# Mutating a minibinder against a Salinibacter ruber histidine kinase

The target sequence, from a Salinibacter ruber histidine kinase: MNTLNAVLNLSKLETGEMDLSLEPVDLTQEARSSARQLLQKAEERGIDLHVDTPDRPVFSQADGGAIQIILRNLISNAIKYSAKGSRVWVRAYEDDTGAAVLEVEDEGMGMDPSEVEDLFEAFRQASEGRDRTHEGTGIGLAVTKKAADAMEGTVTVETEQGVGSRFSVQLPRAEGVEPQRTTRP

The 70-residue starting binder: MPPPTKVIIVLLSPDEVLFIEIDEDGNAFAYRSSDDPDDDLDDEEFAELYPEAYRLLRRYGVRSVRFRRR

The site has two parts: a target strand running from Thr154 to Glu160, and a neighbouring helical surface bearing Val116, Phe120 and Phe123. The binder's first strand pairs with that target strand through backbone hydrogen bonds, from binder Val7, Ile9 and Leu11 to target Thr159, Val157 and Val155 respectively.

All structures and binding outcomes here are computed predictions, not measurements. Each step mutates the running best, initially the starting design, and is compared with it.

## Step 1: L12Y+R68Q

With L12Y+R68Q, predicted binding is weaker. Binder position 12 only grazes target Lys145 as either leucine or tyrosine, and Gln68 gives up arginine's marginal contact with target Glu117. Binder Lys6 also switches its salt bridge from target Glu158 to Glu160. These small changes don't clearly explain the loss.

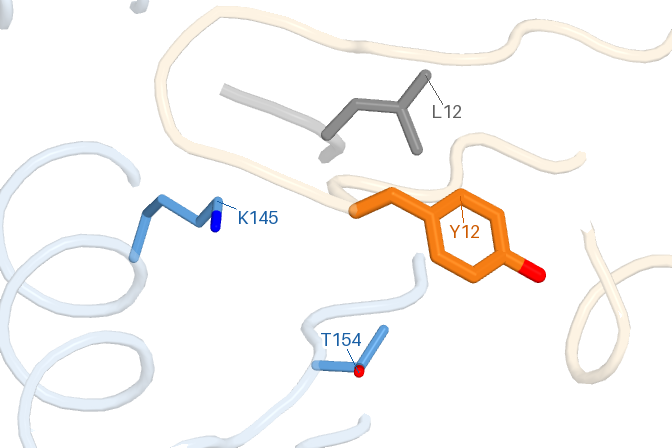
L12Y near target Lys145 and Thr154, with the old side chain gray, the new one orange and target residues blue. The close-ups each come from a single predicted structure, whose polar contacts are dashed; the text goes by what most predictions agree on, which may be fewer bonds.

## Step 2: I8R+I9G

I8R+I9G sends computed binding down sharply. Binder Ile8 originally rests against target Glu158, and Ile9 against Val116 and Val157; the variant cannot be placed reliably. Glycine removes a hydrophobic side chain and favors strands poorly, so it may loosen the pairing, though Arg8 could contribute.

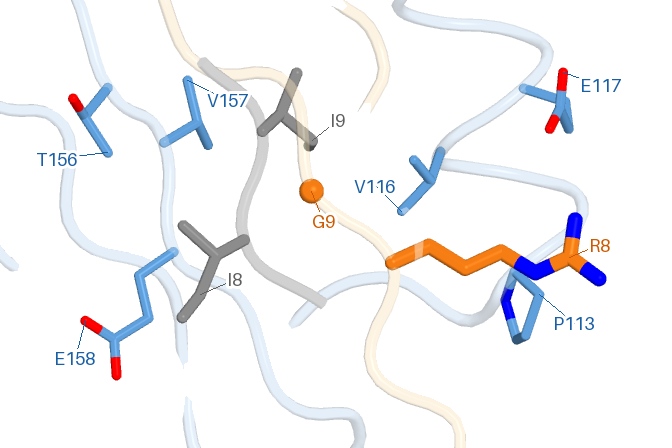
I8R+I9G laid onto the earlier pose, near target Val116, Val157 and Glu158.

## Step 3: K6T+R68E

The predicted effect of K6T+R68E is negative. Binder Lys6 trades its salt bridge with target Glu158 for a threonine hydrogen bond to Glu160, and Glu68 finds no lasting partner. Both mutations make the binder more negative near target glutamates, a plausible cost.

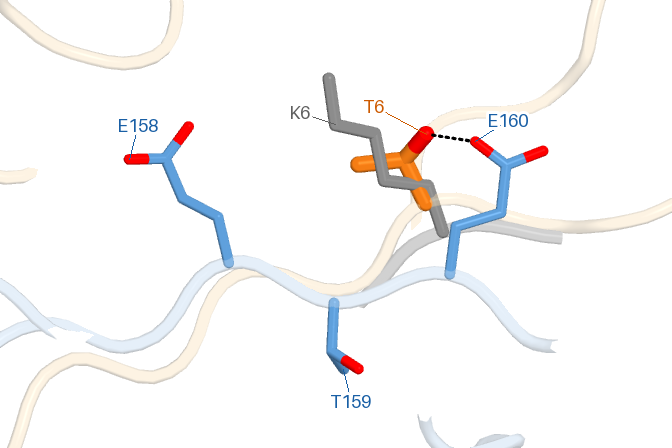
K6T beside target Glu158, Thr159 and Glu160.

## Step 4: Y60A+R70I

Y60A+R70I is expected to be a much weaker binder, and its placement is uncertain. In the starting binder, Tyr60 on the second helix only brushes target Glu158, and terminal Arg70 has no stable contact, so the contacts don't account for a loss this large.

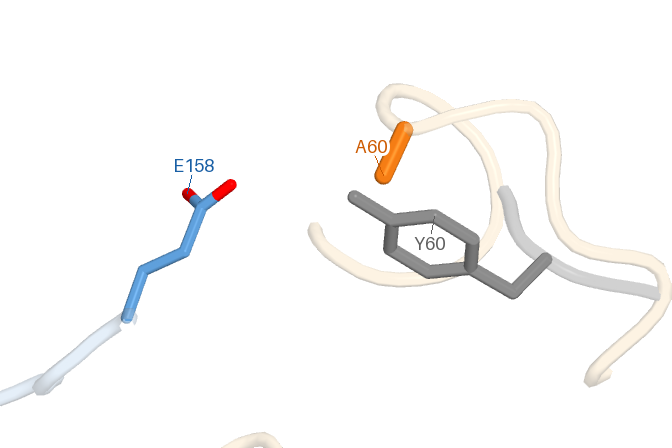
Y60A laid onto the earlier pose, beside target Glu158.

## Step 5: V7I+E52I

With V7I+E52I, predicted binding is stronger, and this becomes the running best. Binder Ile7 keeps valine's backbone bond and its contact with target Val116, while its larger side chain also reaches Asp112, Pro113 and Thr159. On the binder's second helix, Ile52 stays against target Thr154, losing Gln170 and shedding a charge. Either extra packing or a less polar contact could be responsible.

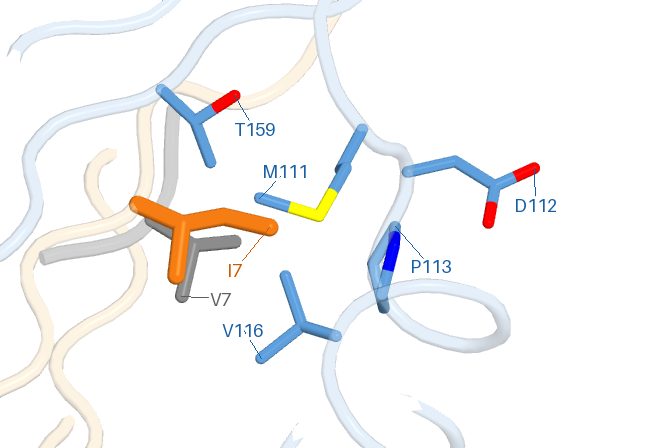
V7I among target Asp112, Pro113, Val116 and Thr159.

## Step 6: L11R+F19Y

L11R+F19Y leaves predicted binding about the same and is not kept. Binder Arg11 loses leucine's contact with target Leu141 but retains Phe123 and the backbone pairing. It gains a salt bridge to target Asp149 while sitting near positive Lys145, effects that may cancel. Binder Tyr19 covers target Val116 and Phe120 as phenylalanine does.

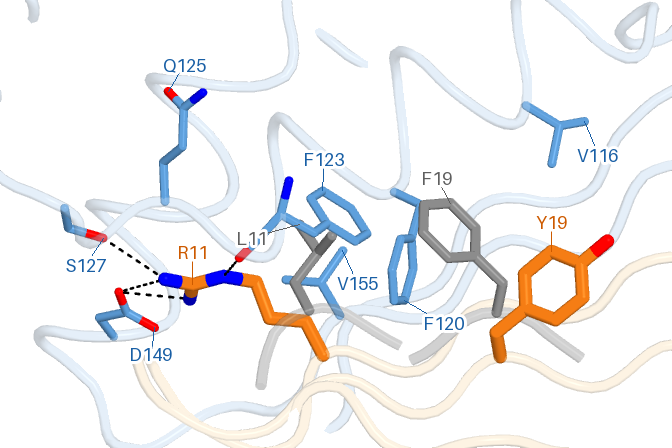
L11R+F19Y with target Val116, Phe120, Phe123 and Asp149.

## Step 7: S13P+N27H

S13P+N27H is predicted to stabilize the complex, and both mutations carry forward. Binder loop position 13 still only skims target Lys145, and position 27 has no steady contact either way. However, the backbone of binder Pro14 now hydrogen-bonds to Lys145, and binder Asp15 is no longer close to target Glu128. Proline may be setting the loop's shape, though its effect isn't isolated.

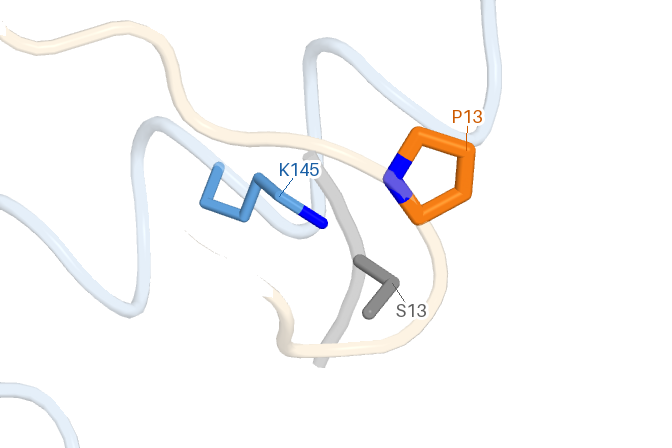
S13P next to target Lys145.

## Step 8: L12Y+L56G

Computed binding goes down with L12Y+L56G. Binder Tyr12 picks up target Thr154, but Gly56 loses leucine's packing against target Thr156 and Glu158 and may destabilize the binder's second helix. Since L12Y also appears in the weaker variant of step 1, glycine can't take all the blame.

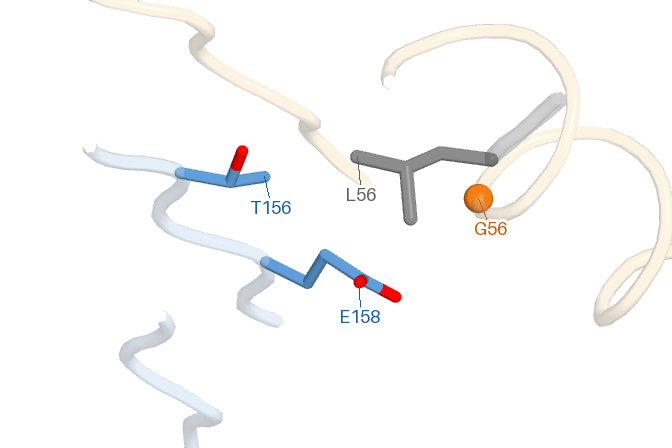
L56G opposite target Thr156 and Glu158.

## Step 9: F19V+I52E

F19V+I52E has a negative predicted effect. On the binder's second strand, Val19 reaches only target Phe120, whereas phenylalanine also spans Val116. Restored binder Glu52 hydrogen-bonds to target Thr154 but lacks the Gln170 contact that Ile52 makes in the running best. Reduced hydrophobic coverage at either position is a reasonable explanation.

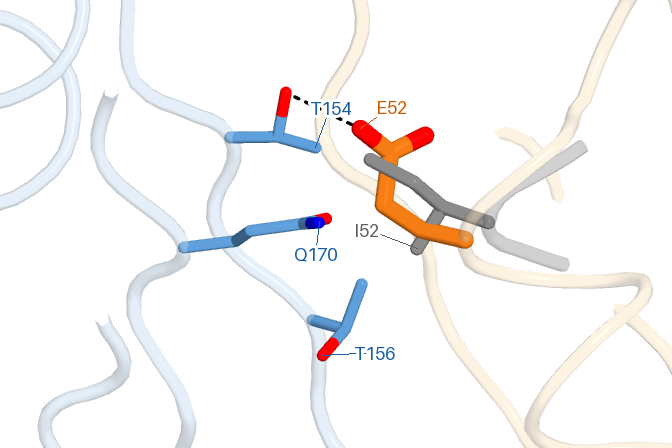
I52E near target Thr154, Thr156 and Gln170.

## Step 10: S33T+L56I

Computed binding goes up with S33T+L56I, giving a new running best. Binder Ser33 hardly reaches target Phe120, whereas threonine, with its added methyl group, nestles against Phe120, Phe123 and Arg124. Binder Val17 and Tyr31 also gain contacts on that aromatic patch. Ile56 keeps leucine's target partners, so the contacts point toward Thr33 without proving it.

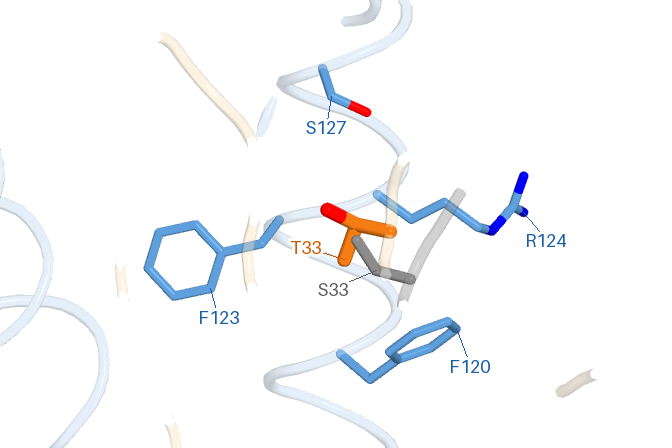
S33T against target Phe120, Phe123 and Arg124.

## Step 11: V10F+L11Q

Predicted binding is far weaker with V10F+L11Q. Binder Val10 lies on target Thr156, but Phe10 faces Leu119 and Phe120 and makes the backbone bond to Val157 previously made by binder Ile9. Gln11 loses leucine's packing on target Phe123, Leu141, Lys145 and Val155, along with its backbone pairing. This suggests the strand has slipped out of register.

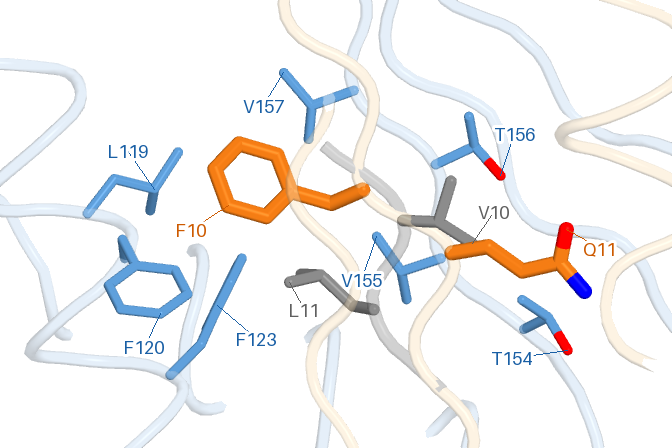
V10F+L11Q near target Phe120, Val155 and Val157, with the old binder laid onto the new pose.

## Step 12: T5K+F67Y

T5K+F67Y is predicted to destabilize the complex. Binder position 5 stays at the fringe, near target Glu160, and position 67 has no persistent contact before or after. Binder Tyr31 and Thr33 lose target Phe120 and Phe123 respectively, so the cost may be indirect.

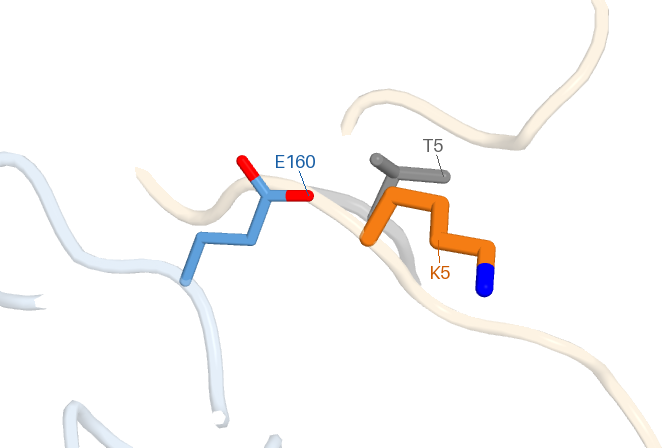
T5K beside target Glu160.

## Step 13: Y60Q+R70E

The predicted effect of Y60Q+R70E is strongly negative. In the running best, binder Tyr60 both hydrogen-bonds to and lies against target Glu158; glutamine keeps only the bond. Binder Arg70 by now forms a salt bridge with target Glu117 and touches Phe120. Glutamate loses both contacts and may be repelled by Glu117.

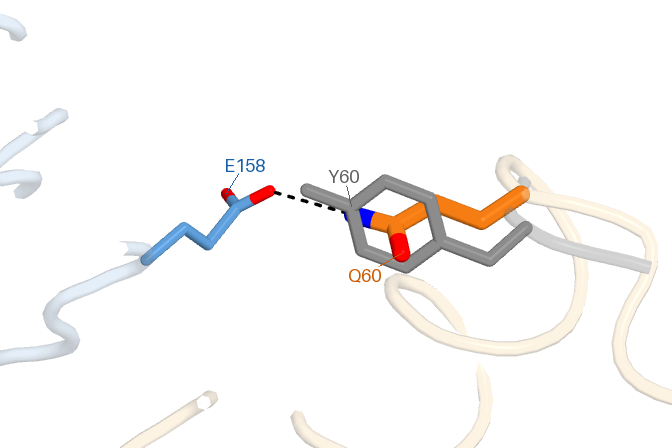
Y60Q facing target Glu158.

## Step 14: F19W+Y60F

With F19W+Y60F, computed binding drops steeply. Binder Trp19 keeps target Val116 but leaves Phe120 for Pro113 and Glu117, perhaps because the larger ring fits poorly. Binder Phe60, lacking the hydroxyl, loses the hydrogen bond and most contact with target Glu158. Either change could matter.

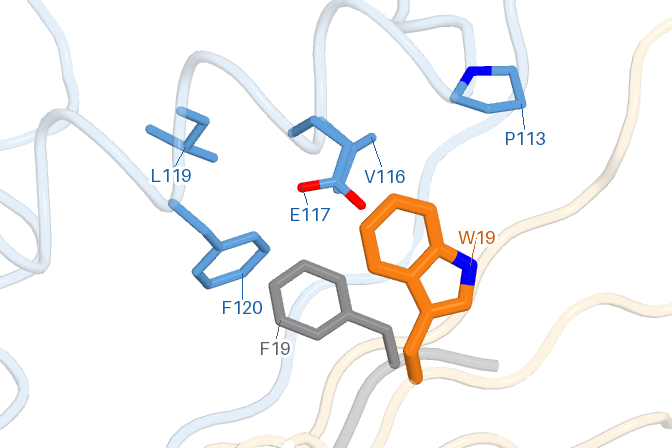
F19W among target Pro113, Val116, Glu117 and Phe120.

## Step 15: I7P+P13E

I7P+P13E is expected to bind far more weakly. Proline has no backbone NH, and binder position 7 loses its pairing with target Thr159. The pose shifts, with binder Ile8 and Val10 now bonding to target Thr159 and Val157, one residue out of register. Binder Glu13 gains a backbone bond to target Lys145, apparently too little to compensate.

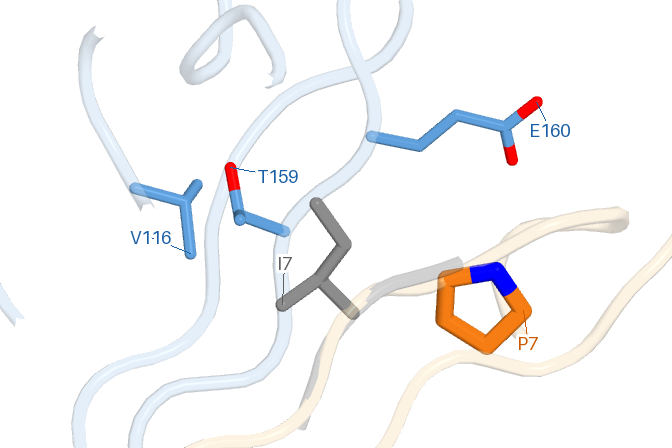
I7P near target Val116, Thr159 and Glu160.

## Step 16: R32W+T33A

R32W+T33A weakens predicted binding. Binder Ala33 retains target Phe120 but loses Phe123 and Arg124, while Trp32 lacks even arginine's faint contact with Phe120. Together with step 10, this suggests threonine fills the patch better than smaller residues do.

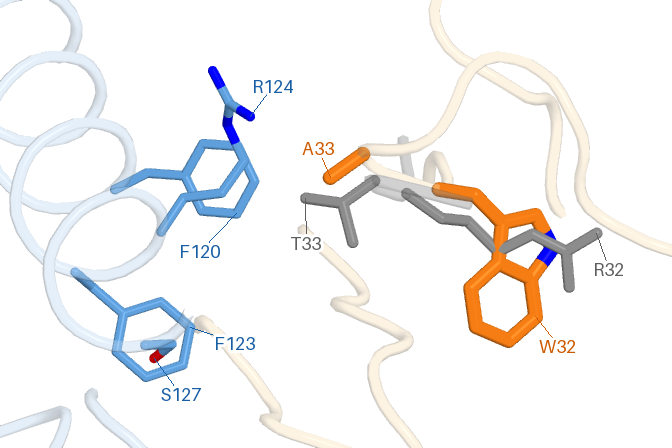
R32W+T33A by target Phe120, Phe123 and Arg124.

## Step 17: I7H+R55V

For I7H+R55V, the predicted effect is negative. Binder His7 preserves the backbone bond to target Thr159 but no longer packs against that residue. Val55 loses arginine's hydrogen bond to target Gln170 and most of its contact with Thr97, probably because it is too short.

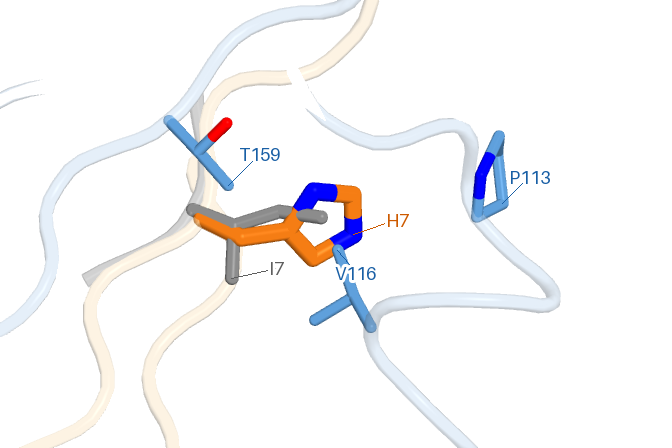
I7H with target Pro113, Val116 and Thr159.

## The overall best design

The design from step 10 is the overall best, with predicted binding far stronger than at the start. It carries V7I+S13P+N27H+S33T+E52I+L56I.

Its sequence: MPPPTKIIIVLLPPDEVLFIEIDEDGHAFAYRTSDDPDDDLDDEEFAELYPIAYRILRRYGVRSVRFRRR

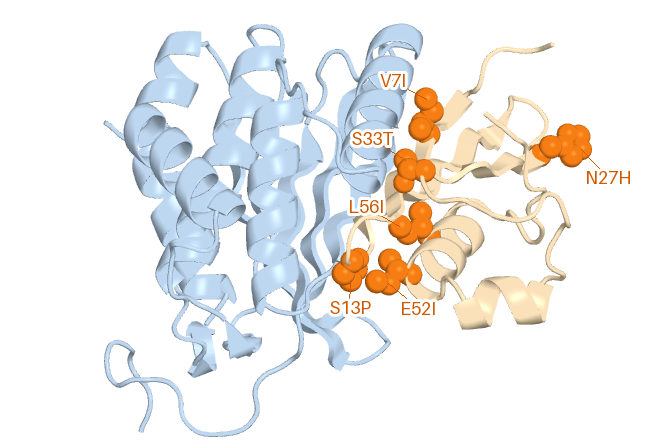
The final complex, with the target pale blue, the binder pale orange and side chains that differ from the start as orange spheres.

## What this target wants from a binder

The predictions favor a strand paired in register, with binder positions 7, 9 and 11 bonded to target Thr159, Val157 and Val155. Isoleucine suits positions 7 and 9. Leucine suits 11, although arginine is tolerated there alongside Tyr19.

Over the target's Val116, Phe120 and Phe123 patch, they favor a phenylalanine-sized ring at binder position 19 and threonine at 33, supported by Val17 and Tyr31. The binder's second helix does best with aliphatic residues at 52 and 56, covering target Thr154 and Thr156. Around the rim, binder Lys6, Arg59 and Arg70 pair with target Glu160, Glu158 and Glu117, while binder Arg55 and Tyr60 hydrogen-bond to target Gln170 and Glu158.

Because the mutations come in pairs, single-position preferences are inferences. With that caveat, the predictions argue against glycine or proline in the pairing strand, shrinking binder positions 19, 33 or 56, tryptophan at 19, replacing Tyr60, and removing positive charges that face the target's glutamates.